# Side-chain swaps in a minibinder against a STAS/SEC14 domain protein

The target, a STAS/SEC14 domain-containing protein from Chloroflexota, or possibly one domain of it: MKSKWIEYKGKKIFYQDFSNNFFNDKAVIAELKEVQELILTQPENSTLVLSNFSNTEITSAVMPLLNESSKKTKSHIRKTAVVGVSGIKRTLGDLLSKITGQSLMYFNDENEAKDWLAQD

The starting design, an 83-residue minibinder: NEMKKFKKAIKKWIKIVKKAQKSGMPDDDIFEKLKSAYDEEFGGKDGEWSNGAYIALWMTVDLIVDFGSYDKAIEFLEEVLKI

Folding the sequences together gives this model.
């Protein structure tokens, strides 16, 4: 599993590494299944998540599984920061974040994402 | 042209969601109607705008079903039209 726990400014962050998969849907799906099982072992509303999609396409094959996993894990996650998303997907994500009160936010820079996650 | 199809799908979804709000449509029927409108515009295509529309479809369903707010879903879709 590429994903790992990191410590940043005294906070424990789960780093979901979906990066550098390009169009390899099988690699993304395999990582997603492993990270889902880990998050489900965590207490309710406890986990800070940094999700990295740099150089990875979210295709129509991956999207339903990503949504299903998000629904299963939502109650365990406190905040999510996302990096590596651009174009129309980023614009939609920014709109959704604004409308739903920013428990999920998008960043260009991984350090900005970690700073935001460590605030609270 | 792909952006035109995207916005056409969003306009259809706004109508569907407003009608569902007024009638109290069951959640499974809402997803099916939104998905049908998506398939009509994008069936069998895999590109930035079609994948973006598919993501927006799931965001809309999540706002209605999980977040529990038709008003937020309509607000979201109306903001998407401004892109």
């Amino acid at each position: 599993m590429k994903s790992k726990w990191i410590e940043y400014k005294g906070k424990k962050i789960f780093y979901q590494d979906f990066s550098n998969n390009f169009f390899n849907d099988k690699a993304v799906i395999a990582e997603l299944k492993e990270v889902q099982e880990l998050i489900l072992t965590q207490p309710e509303n406890s986990t800070l998540v940094l999700s990295n999609f740099s150089n990875t396409e979210i295709t129509s094959a991956v999207m339903p599984l990503l949504n299903e996993s998000s629904k299963k894990t939502k109650s365990h996650i406190r905040k999510t920061a996302v990096v590596g998303v651009s174009g129309i997907k980023r614009t939609l994500g920014d709109l959704l974040s604004k409308i739903t009160g920013q428990s999920l936010m998008y960043f260009n820079d991984e350090n900005e994402a970690k700073d935001w996650l460590a605030q609270d | 042209n792909e952006m035109k199809k995207f916005k056409k799908a969003i306009k259809k979804w706004i109508k569907i969601v407003k009608k569902a709000q007024k009638s109290g449509m069951p959640d499974d029927d809402i997803f099916e109607k939104l998905k049908s409108a998506y398939d009509e515009e994008f069936g069998g295509k895999d590109g930035e705008w079609s994948n973006g529309a598919y993501i927006a479809l799931w965001m809309t369903v999540d706002l209605i079903v999980d977040f529990g707010s038709y008003d937020k879903a309509i607000e979201f879709l109306e903001e998407v039209l401004k892109i």

The site on the target comprised a loop from Glu57 to Ser60, a helical stretch carrying Met63, Pro64, Asn67, Lys71 and Lys74, and a largely hydrophobic helical face presenting Ile88, Leu92, Leu95, Leu96, Ile99 and Thr100. The binder met it mainly with helices 3 and 4. All structures and outcomes here are a model's predictions, plausible but untested by experiment. Each mutant was built on and compared with the working design, the best one up to that point.

## Phe6Ile and Asn51Tyr

Binder Phe6, in helix 1, rested on target Ile88, while Asn51, in helix 3, grazed the target's loop and Lys89. Swapping both brought a large predicted loss. Ile6 made no lasting contact, Tyr51 lay against target Lys89, and binder Tyr54 and Ile83 lost target Pro64 and Ile88, respectively. Thinner cover over Ile88 may have been costly, though the tyrosine could also have been responsible.

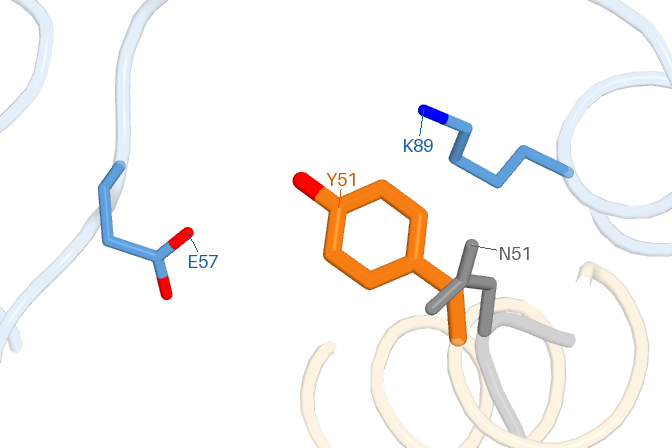
Asn51Tyr near target Glu57 and Lys89, with the old binder laid onto the new pose; in the close-ups, old side chains are gray, new ones orange and target residues blue. These views use one predicted model apiece and draw its polar contacts as dashes; the discussion ignores those that don't recur across predictions.

## Phe67Leu and Val80Tyr

Phe67, in binder helix 3, touched target Thr100, and Val80, in helix 4, touched target Leu92. Computed binding went down sharply, and the model could not place the mutant reliably. Tyrosine may have been too bulky for valine's space, but the two swaps could not be separated.

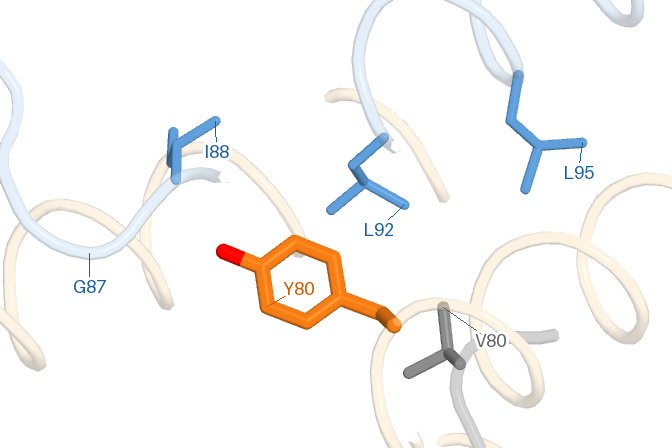
Val80Tyr with target Gly87, Ile88, Leu92 and Leu95.

## Val65Glu and Val80Ala

Binder Val65, in helix 3, had no regular partner on the target; Val80 sat against target Leu92. Predicted affinity increased, and this mutant became the working design. Glu65 formed a salt bridge with target Lys71. Ala80 only brushed target Leu92 and Leu95, but binder Phe6 and Phe76 now both reached Leu92. The smaller residue may have let those rings settle closer, and the new charge pair may also have contributed.

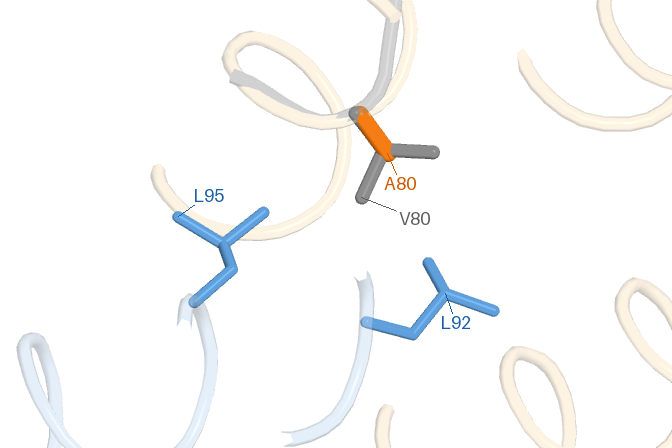
Val80Ala beside target Leu92 and Leu95.

## Ala56Ile

The methyl group of Ala56, in binder helix 3, lay directly against target Leu92. This single swap was predicted to be very harmful, and no dependable pose emerged. Most likely, the larger side chain had nowhere to go between the two helices.

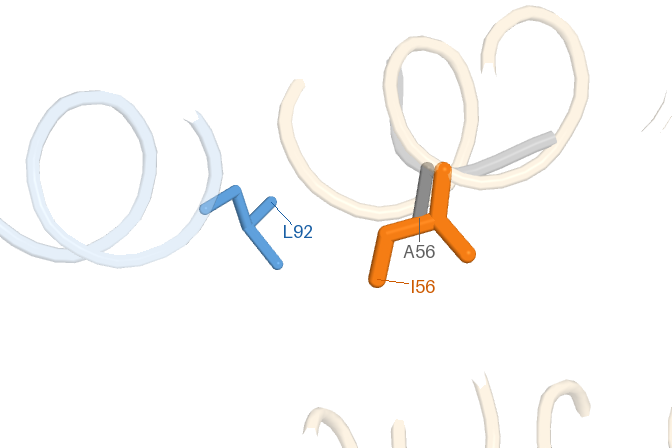
Ala56Ile opposite target Leu92.

## Phe67Tyr and Glu79Leu

Binder Phe67 contacted target Thr100, and Glu79, in helix 4, leaned on target Leu95. Computed binding stayed about level, so the swaps were not kept. Tyr67 and Leu79 had the same partners as their predecessors. Apparently the added hydroxyl was tolerated, and a more hydrophobic residue beside Leu95 offered little.

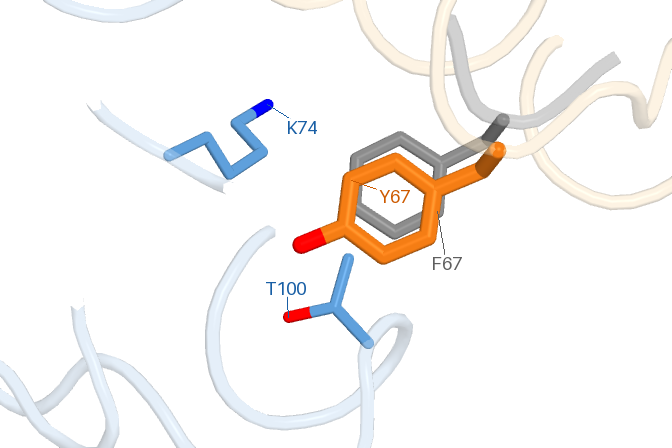
Phe67Tyr with target Lys74 and Thr100.

## Asp46Arg and Glu48Asp

Asp46, in a binder loop, skimmed target Ser60. Glu48, in helix 3, both packed against target Ile88 and hydrogen-bonded to its backbone. The pair gave a predicted loss. Arg46 found no stable partner, and Asp48 kept only a glancing contact with Ile88. Binder Asn51 gained a hydrogen bond to target Glu57, while Tyr54 left target Pro64. Aspartate, one methylene shorter than glutamate, probably could not reach the backbone, although the arginine may have mattered too.

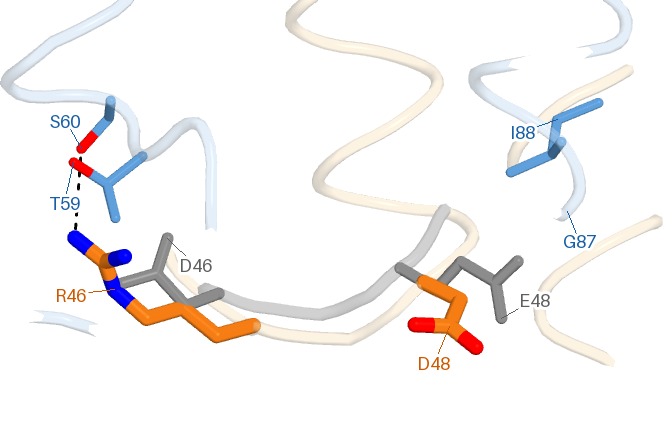
Glu48Asp and Asp46Arg with target Thr59, Ser60, Gly87 and Ile88.

## Glu48Asp and Trp58Ser

Binder Glu48 held target Ile88, and Trp58, in helix 3, spread across target Met63, Pro64 and Asn67. Predicted affinity decreased. Asp48 ended up near the like charge of target Glu57, and Ser58 offered just a hydrogen bond to target Asn67. Binder Asp46 and Asn51 picked up target Ser60 and Met63, while Tyr54 and Asp66 let go of target Ser60 and Lys71. One polar bond seemed a poor exchange for a broad ring, but either swap could have caused the drop.

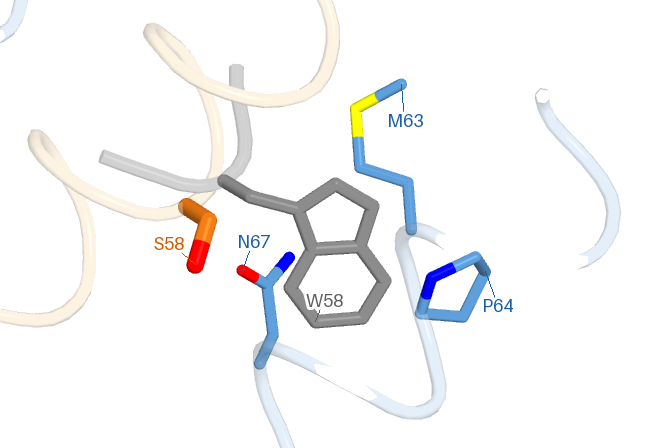
Trp58Ser facing target Met63, Pro64 and Asn67.

## Tyr54Ala and Glu79Leu

Tyr54, in binder helix 3, covered target Ser60 and Pro64, and Glu79 met target Leu95. Computed binding went down. Ala54 touched only target Met63, while Leu79 stayed on Leu95. Binder Asp46 gained a hydrogen bond to the target Ser60 backbone, and Asp66 lost target Lys71. Since Glu79Leu had appeared harmless alongside Phe67Tyr, removal of the Tyr54 ring was the likelier cause.

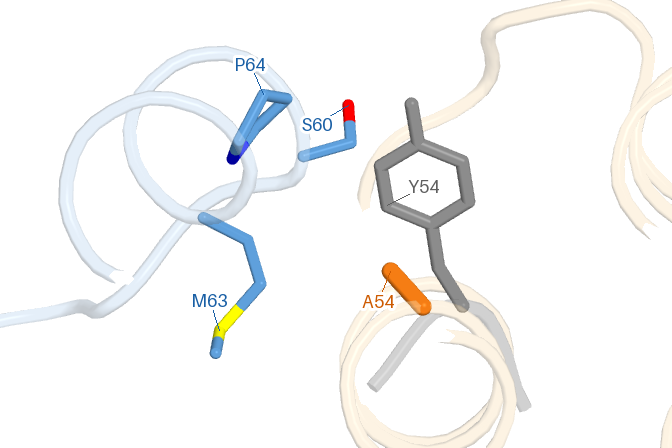
Tyr54Ala with target Ser60, Met63 and Pro64.

## Asp66His and Ala80Pro

Asp66, in binder helix 3, lay against target Lys71, and Ala80 lightly met target Leu92 and Leu95. The predicted loss was severe, with no trustworthy pose to inspect. Proline lacks the amide hydrogen that a helix needs and may have distorted helix 4; histidine also removed a negative charge near the target's lysines.

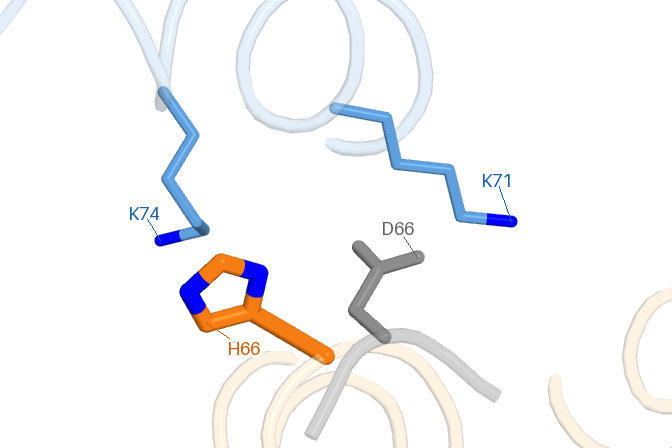
Asp66His near target Lys71 and Lys74.

## Ala56Val

Here the binder's Ala56, against target Leu92, grew by just two carbons. Predicted affinity fell steeply. Val56 still touched Leu92, but binder Phe6 and Phe76 no longer did, and Asp66 lost target Lys71. As with isoleucine, the branched side chain probably propped the surfaces apart.

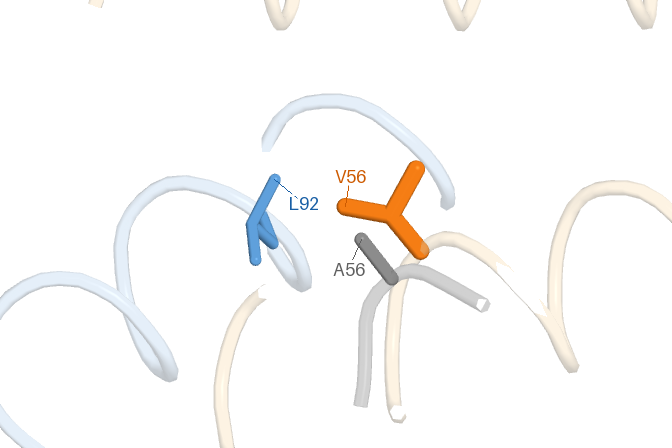
Ala56Val against target Leu92.

## Ile55Glu and Glu79Arg

Ile55, in binder helix 3, contacted target Met63 and Lys89, and Glu79 lay on target Leu95. Together the swaps were predicted to be helpful, and the working design took on both. Glu55 and Arg79 kept those contacts, although Arg79 came close to the like-charged target Lys98. Binder Asp62 gained a salt bridge with target Lys74. That bridge, or an acid near Lys89, might have helped, but the contacts gave no clear explanation.

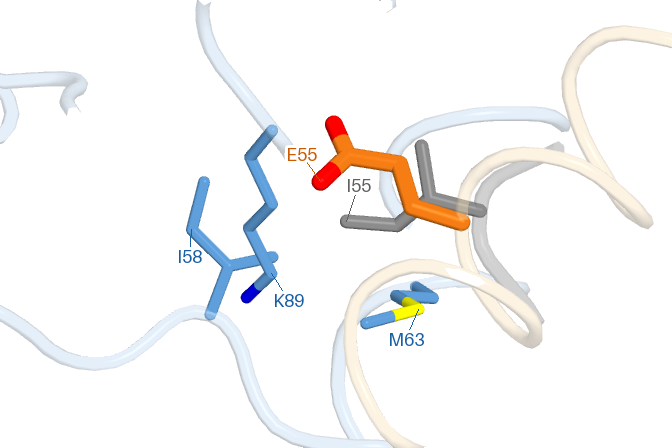
Ile55Glu among target Ile58, Met63 and Lys89.

## Glu48Asp and Asp62Asn

Binder Glu48 was hydrogen-bonded to target Ile88, and Asp62, in helix 3, paired with target Lys74. Computed binding declined. Asp48 scarcely reached Ile88, and neutral Asn62 hydrogen-bonded to target Asn67 instead. Binder Asp66 also lost a salt bridge to Lys74, and Ile83 slipped off Ile88. Glu48Asp had now accompanied a loss with three different partners, which cast suspicion on it without isolating it.

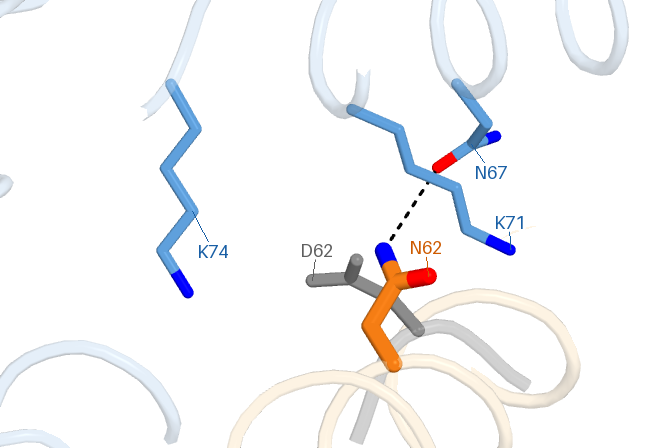
Asp62Asn with target Asn67, Lys71 and Lys74.

## Phe76Tyr and Ala80Asn

Phe76, in binder helix 4, nestled among target Leu92, Leu95, Leu96 and Ile99, with Ala80 at the edge of that patch. This mutant was predicted to be very harmful, and its placement was uncertain. Both swaps brought polar groups to a greasy surface, where they would probably have shed water without finding hydrogen-bond partners.

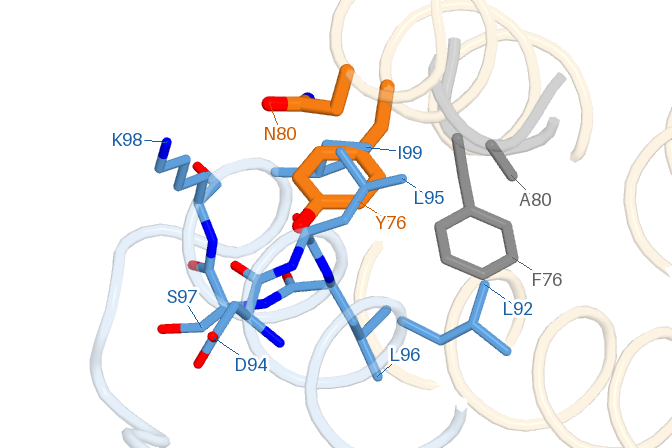
Phe76Tyr and Ala80Asn, with the mutant laid onto the earlier design's pose, near target Leu92, Leu95, Leu96 and Ile99.

## Glu48Gln and Gly52Asp

Binder Glu48 gripped target Ile88, while Gly52, a turn along helix 3, was in faint contact with target Ile88, Lys89 and Leu92. Predicted affinity decreased. Asp52 packed against Ile88 and formed a salt bridge with Lys89, but Gln48 lost the backbone bond and merely grazed target Glu57. Binder Asp62 and Ile83 parted from target Lys74 and Ile88. Glutamine matches glutamate in length, so the charge at 48 may have mattered as well as reach, unless Asp52 simply crowded the site.

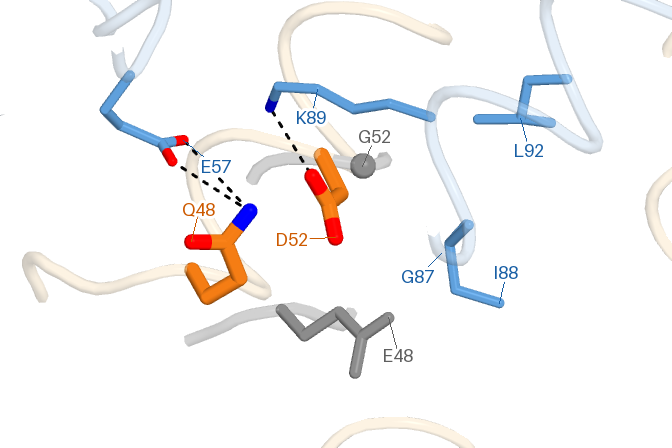
Gly52Asp and Glu48Gln with target Glu57, Ile88, Lys89 and Leu92.

## Trp58Tyr and Glu65Lys

Binder Trp58 rested on target Pro64 and Asn67, and Glu65 paired with target Lys71. There was no clear predicted change, and the working design stood. Tyr58 kept both of tryptophan's contacts, whereas Lys65 had no consistent partner. Binder Asp62 and Asp66 lost target Lys74 and Lys71, and Asp46 gained a hydrogen bond to the target Ser60 backbone. Another aromatic ring evidently sufficed at 58, and these salt bridges seemed to count for little, hinting that Val80Ala had mattered more than Val65Glu.

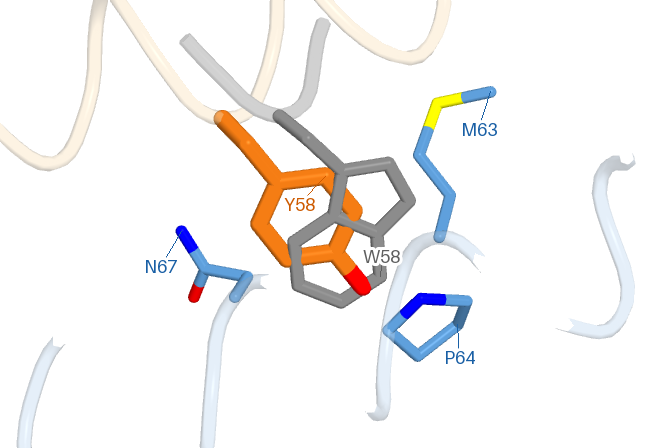
Trp58Tyr with target Met63, Pro64 and Asn67.

## Asn51Leu

In the working design, binder Asn51 lay against target Met63. This swap alone gave a predicted gain and was kept. Leu51 reached target Glu57, Thr59 and Ser60 as well as Met63. Binder Asp46 hydrogen-bonded to the Ser60 backbone, while Asp66 lost target Lys71. Leucine probably filled the space beside the loop better than asparagine; the larger tyrosine, tried together with Phe6Ile, had met Lys89 instead.

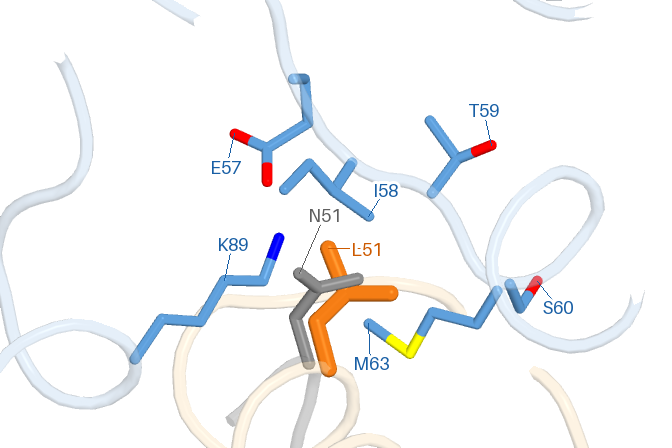
Asn51Leu with target Glu57, Ile58, Thr59, Ser60, Met63 and Lys89.

## The resulting design

The best design overall carried Asn51Leu, Ile55Glu, Val65Glu, Glu79Arg and Val80Ala. Its computed binding was far above that of the starting design, and its interface was modelled with confidence.

Its sequence: NEMKKFKKAIKKWIKIVKKAQKSGMPDDDIFEKLKSAYDEEFGGKDGEWSLGAYEALWMTVDLIEDFGSYDKAIEFLERALKI

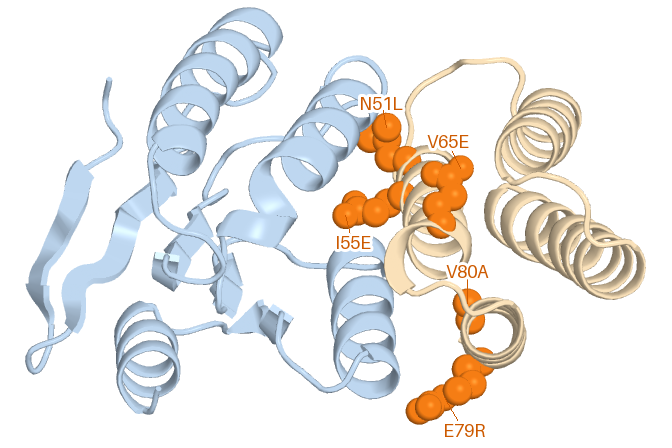
The whole final complex, with the target pale blue, the binder pale orange and side chains that differ from the start as orange spheres.

## What this target wants from a binder

The predictions favored close, nonpolar cover of the target face from Ile88 to Thr100, supplied by binder Phe6, Trp49, Met59, Leu63, Phe67, Phe76 and Ile83. Opposite target Leu92, they favored alanine at binder 56 and probably at 80. Branched residues at 56 were predicted to be very harmful, as were mutants containing tyrosine, proline or asparagine at 80, one of which also added a hydroxyl at 76.

Around the target's loop, Met63 and Pro64, the model preferred leucine at binder 51 and aromatic rings at 54 and 58 over small side chains. Glutamate at 48, beside target Ile88, looked worth keeping: every replacement came with a predicted loss, though none was tested alone, and the final design retained its packing without the backbone bond.

Binder positions 55 and 79 accepted long charged side chains. Acids at 62, 65 and 66 complemented target Lys71 and Lys74, but some of those pairings could be lost at little predicted cost. On the whole, the predictions favored a snug fit over added salt bridges, and argued against crowding target Leu92.